Substitutions in a minibinder against an MPN domain-containing protein

Target, an MPN domain-containing protein from the Bacteroidota/Chlorobiota group: MTKEFHTNISQITLQYQRKVKANERPKISSALRAYQLFRANWDDMTINLFEEFKILLLDRNNCCMGIVPIAKGGVSGVTVDPKLIFASALKARACGIILGHNHPSGGLKASSADKAITRKIVQGAHYLDISILDHLIVTDDEYYSMADDNLVSFTL

Starting binder, 79 residues: SAFFRILAPARFERPIVAFLREAARRRGAPAEPFFEVEPERVDGRPYVTIDAWVPLDDALGDSLHEELEDFLRDLARRN

Predicted structure:
């Protein structure tokens, strides 16, 4: 039985729940929902300064298990290590992954390098029975979904 | 893991999120907390609902809950 606690503090309301169940975590049903999770979990101070690459880890029902930082880059981009992505997913026993990286410039165009790394990760995930559902480019207030645009095949 | 839902004036979003990240880290959480944030309006004023999932066991979650209550009380006092 999950116990819930509720508190009102002036103009602030607080609810606390122990032992959160899988179906009580955010379900990622769209690129917009994925973007909202990435954006809420991207540092406002750095999203416009340098590129970061992060992943969302999903259970078999596409509920979020966590967000893992994978790489930070300089002004010219990030180098992504697929071993770190898959190690993180396997440790968490994730069934699915959504990839994301920001463009500090605000541009939403995927580079050839972005597409190449996406295809490589999709191939590796296939051998591990892990689904790669999308790769988002995120900015301060917008996103681009490679899956929604069929820019890369996420199904093999 | 532990879940917190906080309805607060929008200007408090950054301090609350920063507090939760640090409080979870101090308790040795094995991963970072993750958040959903929804804009709200209460009596015409901007608010946010912050949902936070924090990977802590019940004892550490209860401890964080107590510290969070104190933090929010102090934050609300400062207006």
């Amino acid at each position: 039985m999950t116990k819930e606690f509720h508190t009102n503090i002036s103009q602030i309301t607080l609810q606390y729940q122990r032992k959160v169940k899988a179906n009580e975590r955010p379900k990622i049903s769209s690129a917009l929902r994925a973007y909202q999770l990435f954006r809420a979990n991207w540092d406002d101070m750095t999203i416009n300064l340098f590129e970061e690459f992060k992943i969302l880890l999903l259970d078999r029902n596409n509920c979020c298990m966590g967000i893992v930082p994978i790489a930070k880059g300089g002004v010219s981009g990030v180098t992504v290590d697929p071993k770190l992505i898959f190690a993180s997913a396997l440790k968490a026993r994730a069934c699915g992954i959504i990839l994301g990286h920001n463009h500090p410039s605000g541009g939403l165009k995927a580079s050839s390098a972005d597409k190449a790394i996406t295809r490589k990760i999709v191939q590796g995930a296939h051998y591990l029975d892990i689904s790669i559902l999308d790769h988002l480019i995120v900015t301060d207030d917008e996103y681009y979904s490679m899956a929604d645009d069929n820019l890369v095949s996420f199904t093999l | 893991s532990a879940f917190f839902r906080i309805l607060a004036p929008a200007r408090f979003e950054r301090p609350i999120v920063a507090f939760l990240r640090e409080a979870a880290r101090r308790r040795g959480a094995p991963a970072e907390p993750f958040f959903e944030v929804e804009p709200e309006r209460v009596d015409g004023r901007p608010y946010v609902t912050i949902d936070a999932w924090v990977p802590l066991d019940d004892a550490l979650g209860d401890s964080l809950h107590e510290e969070l209550e104190d933090f929010l009380r102090d934050l609300a006092r400062r207006n």

The binder's first strand pairs with the target strand spanning I12 to Q17, while its second helix lies against target L14, Y16, R18 and K19. Its second and third strands reach a further patch that includes target P26, R33, N41 and C64 to I67. Every structure and binding outcome here is computed, and none comes from measurement.

Substitutions are always in the binder. Each variant is built on and compared with the running best, initially the starting design.

1. Assume F34Y/E69D/L72D are introduced. Is binding predicted to drop? Yes, steeply, and no reliable complex emerges. In the starting design, binder F34 rests on target P26 and C64 to I67, E69 hydrogen-bonds to target T7, and L72 covers target I9, I12 and L14. Placing a charge against those three hydrocarbon side chains is a plausible cause, though the other substitutions may contribute.

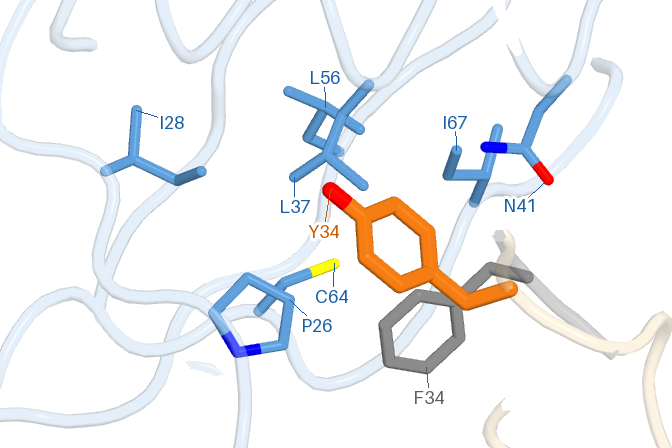
F34Y laid onto the earlier pose near target P26, C64 and I67, with the old side chain gray, the new one orange and target residues blue. Throughout, dashed lines are the polar contacts of just the one model drawn; the text counts only contacts that most of the models share.

2. Quick check on F3S/L7T/D58E: predicted gain, loss, or wash? Gain, so this becomes the running best. Binder positions 3 and 7 keep their backbone hydrogen bonds to target Q17 and T13, although S3 gives up the phenylalanine's packing on target Q17 and V20. Binder E58 touches target R18 but, in this model, lacks the aspartate's salt bridges. Binder R5 and D62 add packing on target Q15 and R18 respectively, yet the contacts offer no clear reason for the gain.

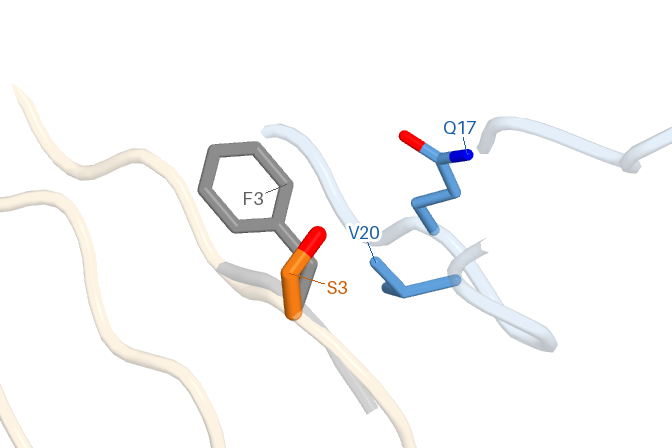
F3S beside target Q17 and V20.

3. Does F34I/D43G/E69S represent an improvement in predicted binding? Yes, and all three substitutions are carried forward. Binder position 34, on the second strand, trades target P26, M65 and G66 for L37, N41 and I67. The preceding loop settles in: binder P30 meets target A92, A31 meets target G66, and E32 pairs its backbone with target I67. Isoleucine's shape may allow this closer fit, but it is not tested alone. Binder S69 hydrogen-bonds to target K3 rather than T7, and position 43 has no lasting contact before or after.

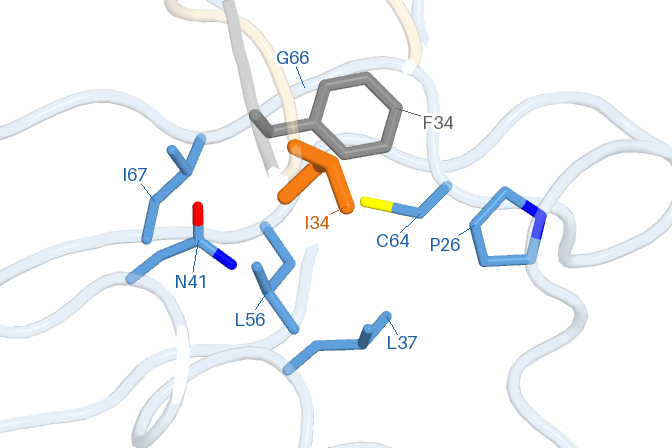
F34I among target P26, L37, N41, C64 and I67.

4. Is the target predicted to be bound less tightly after A31R/P55L/G61L? Yes, much less tightly. Binder R31 hydrogen-bonds to the backbone of target M65 instead of resting on G66, and its neighbors P30 and E32 lose their contacts, suggesting that arginine is too bulky for this loop. Binder L55 loses the proline's faint touch on target M65, while L61 retains the backbone bond to target Y16.

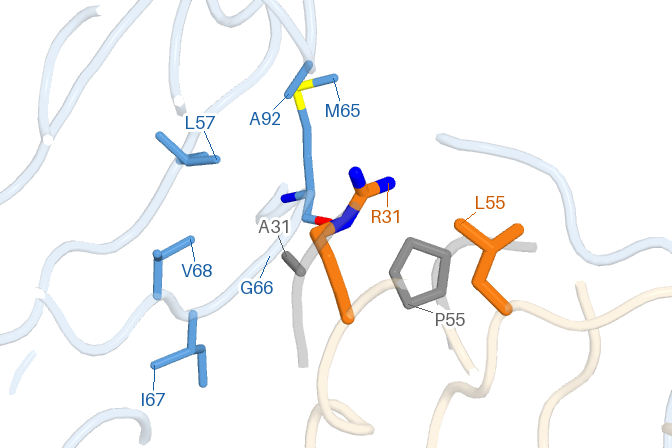
A31R and P55L, with target M65, G66, I67 and A92.

5. Suppose I34F/E36L/E58D are made. Is binding predicted to drop? Yes, sharply. Binder F34 returns to target P26, and the loop contacts of binder residues 30 to 32 vanish, supporting the idea that isoleucine helps seat them. Binder L36 packs on target R33 but cannot form the glutamate's salt bridge. Binder E58, which bridges to both target R18 and K19 in the current running best, keeps only the K19 bridge as aspartate.

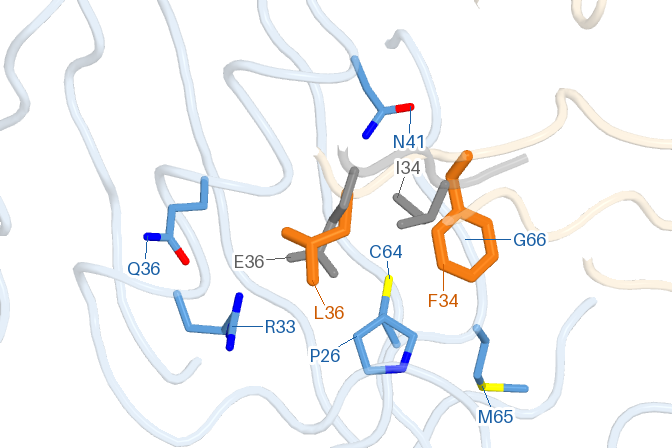
I34F and E36L near target P26, R33, C64 and M65.

6. Is I6W/F12Y/L68Y a predicted gain, loss, or wash? A large loss, with no dependable pose. Beforehand, binder I6 and L68 both pack on target L14, and binder F12 on target I12. All three replacements are larger and add a polar group, so they may overcrowd this hydrophobic seam.

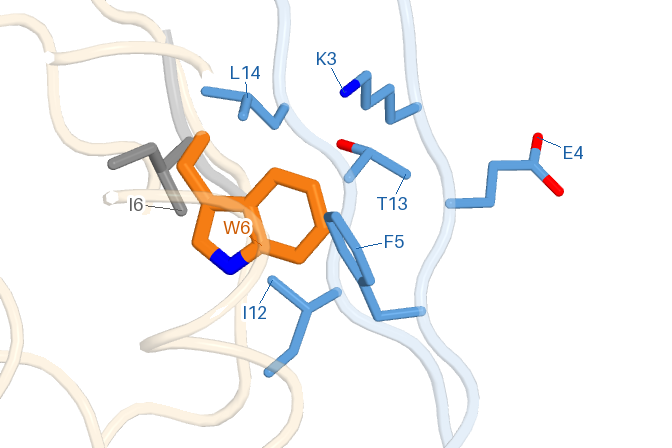
I6W laid onto the earlier pose near target F5, I12 and L14.

7. Does T7L/H65V improve predicted binding? No, it is about level, and the running best stands. Binder L7 keeps the backbone bond to target T13, which does not involve its side chain. On the second helix, binder V65 still touches target Y16 and exchanges target M1 and L14 for F5, perhaps an even trade. Binder R45 loses target I9, and binder S69 loses target K3.

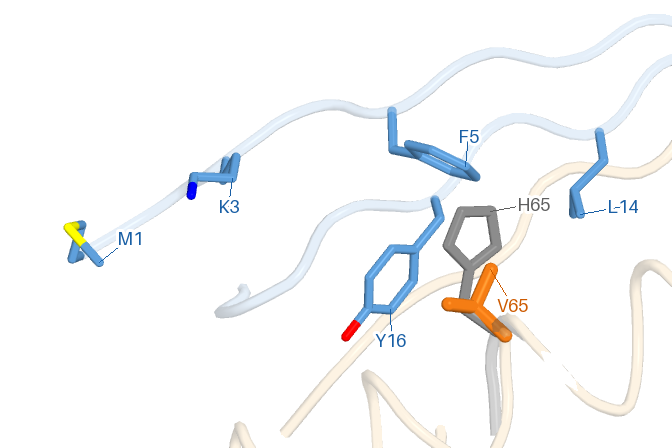
H65V with target M1, F5, L14 and Y16.

8. Will the modelled grip on the target weaken after R5Y/E32Q/D62P? Yes, greatly, and the binder can no longer be placed with confidence. In the running best, binder R5 and E32 pair through their backbones with target Q15 and I67. Binder D62 hydrogen-bonds to target Y16 and forms a salt bridge with R18. Proline removes that carboxylate and can distort a helix, making D62P the likeliest suspect.

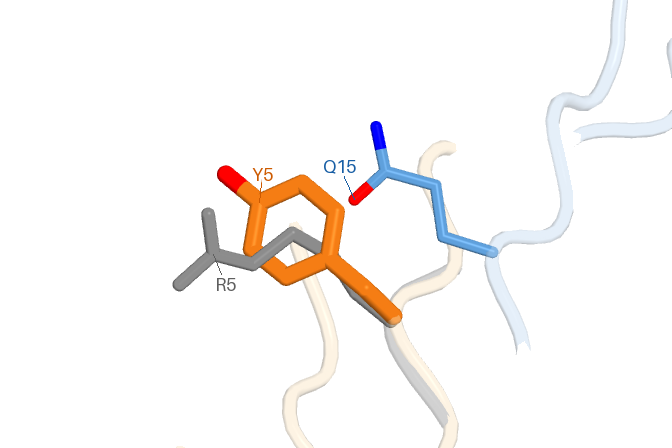
R5Y laid onto the earlier pose beside target Q15.

9. Assume F12I/E32Q/R45Q are introduced. Is binding predicted to drop? Yes, by a wide margin. Binder I12 still packs on target I12, and binder Q32 keeps its contacts with target I67 and P69. Binder Q45 lets go of target I9, but variant 7 loses that contact too and stays level. Further away, the bridge from binder E58 to target R18 breaks. The contacts do not readily account for so large a drop.

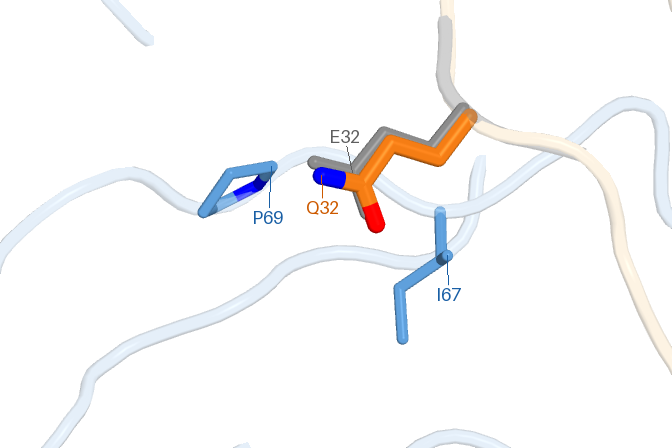
E32Q beside target I67 and P69.

10. Quick check on T7Y/F12L/I34V: predicted gain, loss, or wash? A heavy loss, without a trustworthy pose. Previously, binder T7 pairs with target T13, F12 covers target I12, and I34 fits among target L37, N41, C64 and I67. Smaller side chains at 12 and 34 may leave both patches underfilled, though the tyrosine could also be responsible.

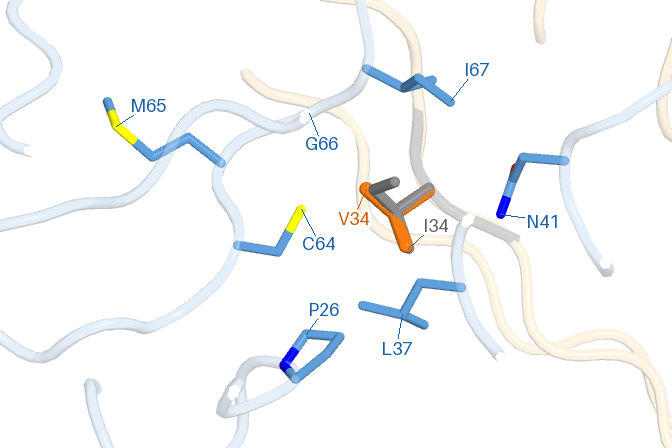
I34V laid onto the earlier pose among target L37, N41, C64 and I67.

11. Does R21K/E58M represent an improvement in predicted binding? No, a major regression. Binder R21 only grazes target N41, and lysine makes no lasting contact. Uncharged binder M58 loses both the packing and the salt bridges with target R18 and K19, while binder G61 and D62 lose their hydrogen bonds to target Y16. The acid at 58 probably helps anchor this end of the second helix.

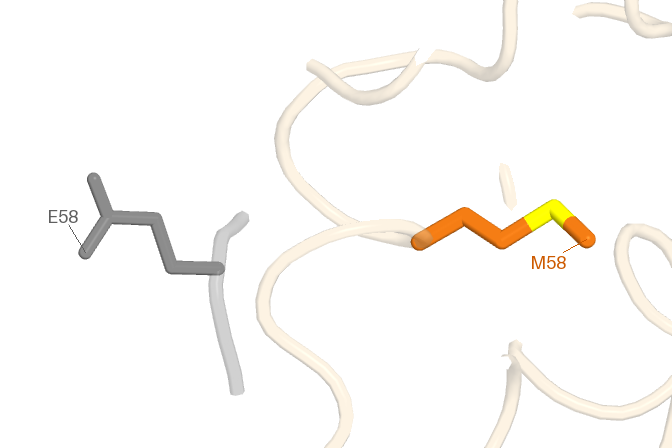
E58M, with the old binder laid onto the new pose and no target residue close enough to draw.

12. Is the target expected to be bound less tightly after A2S/T7Y/W53Q? Yes, far less tightly. Binder S2 firms up the alanine's slight contacts, packing on target Y16 and bonding to the backbone of R18. Binder Y7 stays paired with target T13. On the third strand, however, binder Q53 keeps only target R25, losing the tryptophan's packing on P26 and hydrogen bond to the E24 backbone. The broad indole ring may be hard to replace.

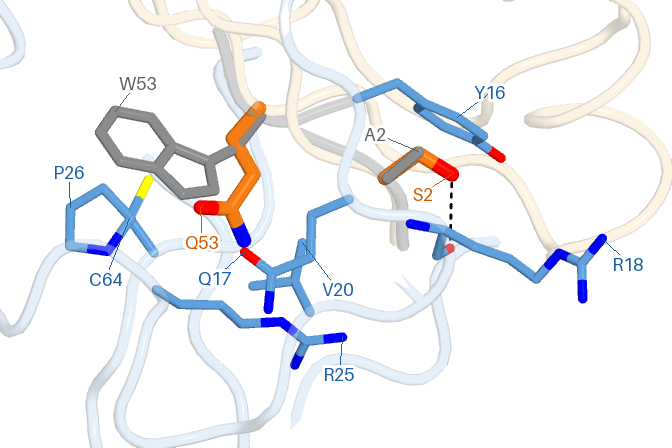
W53Q and A2S, with target Y16, R18, R25 and P26.

13. Suppose A23G/E36D/S69E are made. Is binding predicted to drop? Yes, though less severely than in variant 12. Binder D36 keeps its charge but loses both target R33 and L37, presumably because it is too short. Binder E69 gives up the serine's hydrogen bond to target K3 and only brushes L14. Position 23 has no stable target contact either way, although glycine may loosen the binder's first helix.

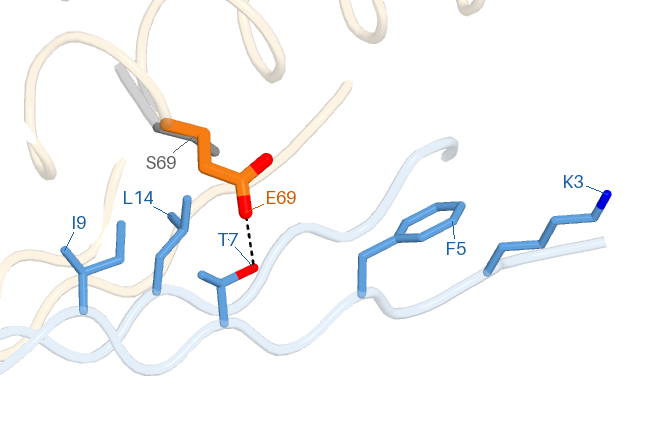
S69E near target K3, T7 and L14.

14. Is E13R/E38Q a predicted gain, loss, or wash? A gain, making this the running best. Neither binder position holds a lasting target contact before or after, and binder S69 and L72 actually lose target K3 and F5 respectively. Contacts therefore do not explain the result. The more positive binder may suit nearby acidic residues such as target D44, but that is conjecture.

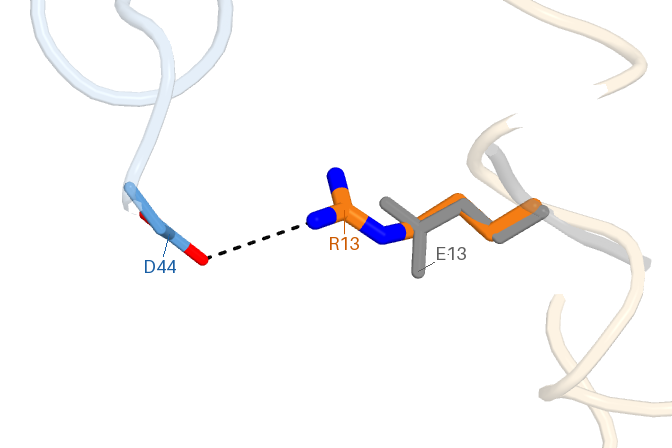
E13R with target D44.

15. Does S1G/E32A/D62G improve predicted binding? No, it falls drastically, leaving no credible pose. In the running best, binder S1 bonds through its backbone to target V20, and binder E32 both pairs with target I67 and packs on I67 and P69. Glycine at 62 removes the carboxylate that engages target Y16 and R18 and may weaken the helix. As in variant 8, positions 32 and 62 change together, so their effects cannot be separated.

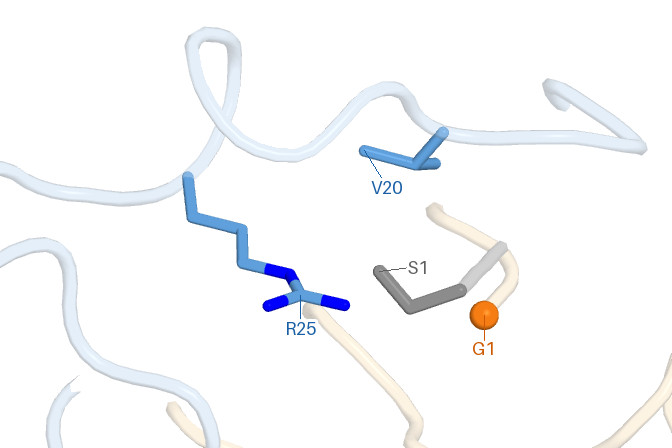
S1G near target V20 and R25.

16. Will modelled binding be looser after T7N/A8L/A76N? Yes, much looser. Binder N7 remains paired with target T13, L8 and N76 still touch target I12, and N76 adds a hydrogen bond to target S10. Yet binder F12 loses target I12, and binder E58 loses both salt bridges. Larger residues in place of the two alanines may crowd target I12 and shift the binder.

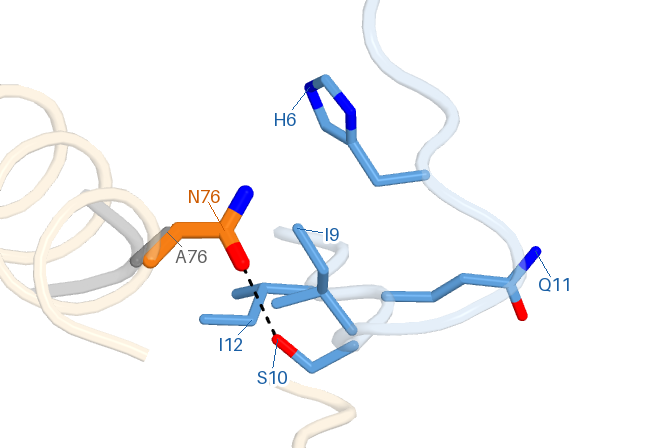
A76N near target S10, Q11 and I12.

17. Assume T7L/E36M/S69E are introduced. Is binding predicted to drop? Yes, markedly. Binder L7 keeps its pairing with target T13, and binder E69 gains a hydrogen bond to target T7, where serine only skims L14. Binder M36 still packs on target L37 but loses the salt bridge to R33, and binder H65 loses target L14. Leucine, aspartate and methionine at 36 all break that bridge and all appear in poorer variants, which suggests it matters.

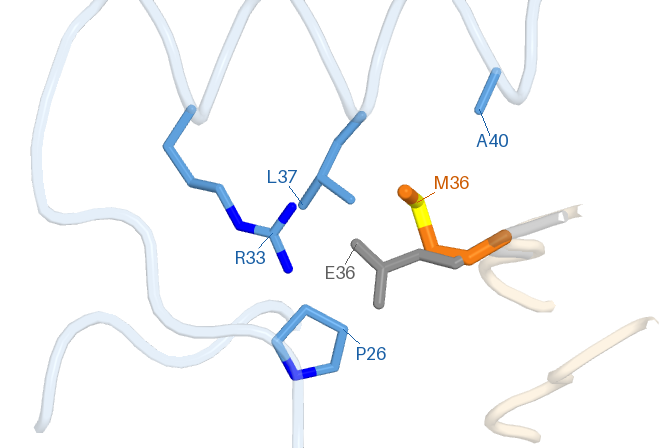
E36M with target R33 and L37.

The overall best is variant 14, which carries F3S/L7T/E13R/F34I/E38Q/D43G/D58E/E69S. It has a confidently modelled interface and is predicted to bind far better than the starting design.

Final binder: SASFRITAPARFRRPIVAFLREAARRRGAPAEPIFEVQPERVGGRPYVTIDAWVPLDEALGDSLHEELSDFLRDLARRN

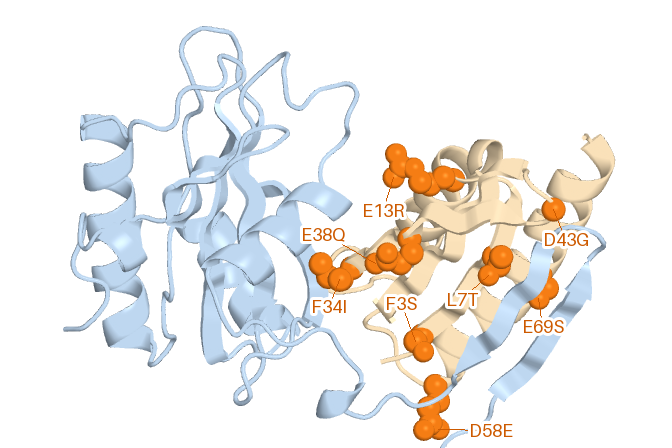
The final complex, with the target pale blue, the binder pale orange and side chains that differ from the start as orange spheres.

The predictions favor a binder whose first strand pairs with target T13, Q15 and Q17, with some freedom of side chain at binder positions 3 and 7. Target I12 and L14 call for a close hydrophobic cover from binder F4, I6, F12, L68 and L72, with alanines at 8 and 76. Acids belong opposite the target's basic residues: binder E58 and D62 at target R18 and K19, and a full-length glutamate at 36 for target R33. On the second patch, the models prefer isoleucine at binder 34, a small residue at 31 that lets binder E32 pair with target I67, and tryptophan at 53 over target R25 and P26.

They disfavor charge or extra bulk in the hydrophobic seam, removal of those acids, and proline or glycine at binder 62. Because every variant combines substitutions, each of these preferences for a single position remains an inference.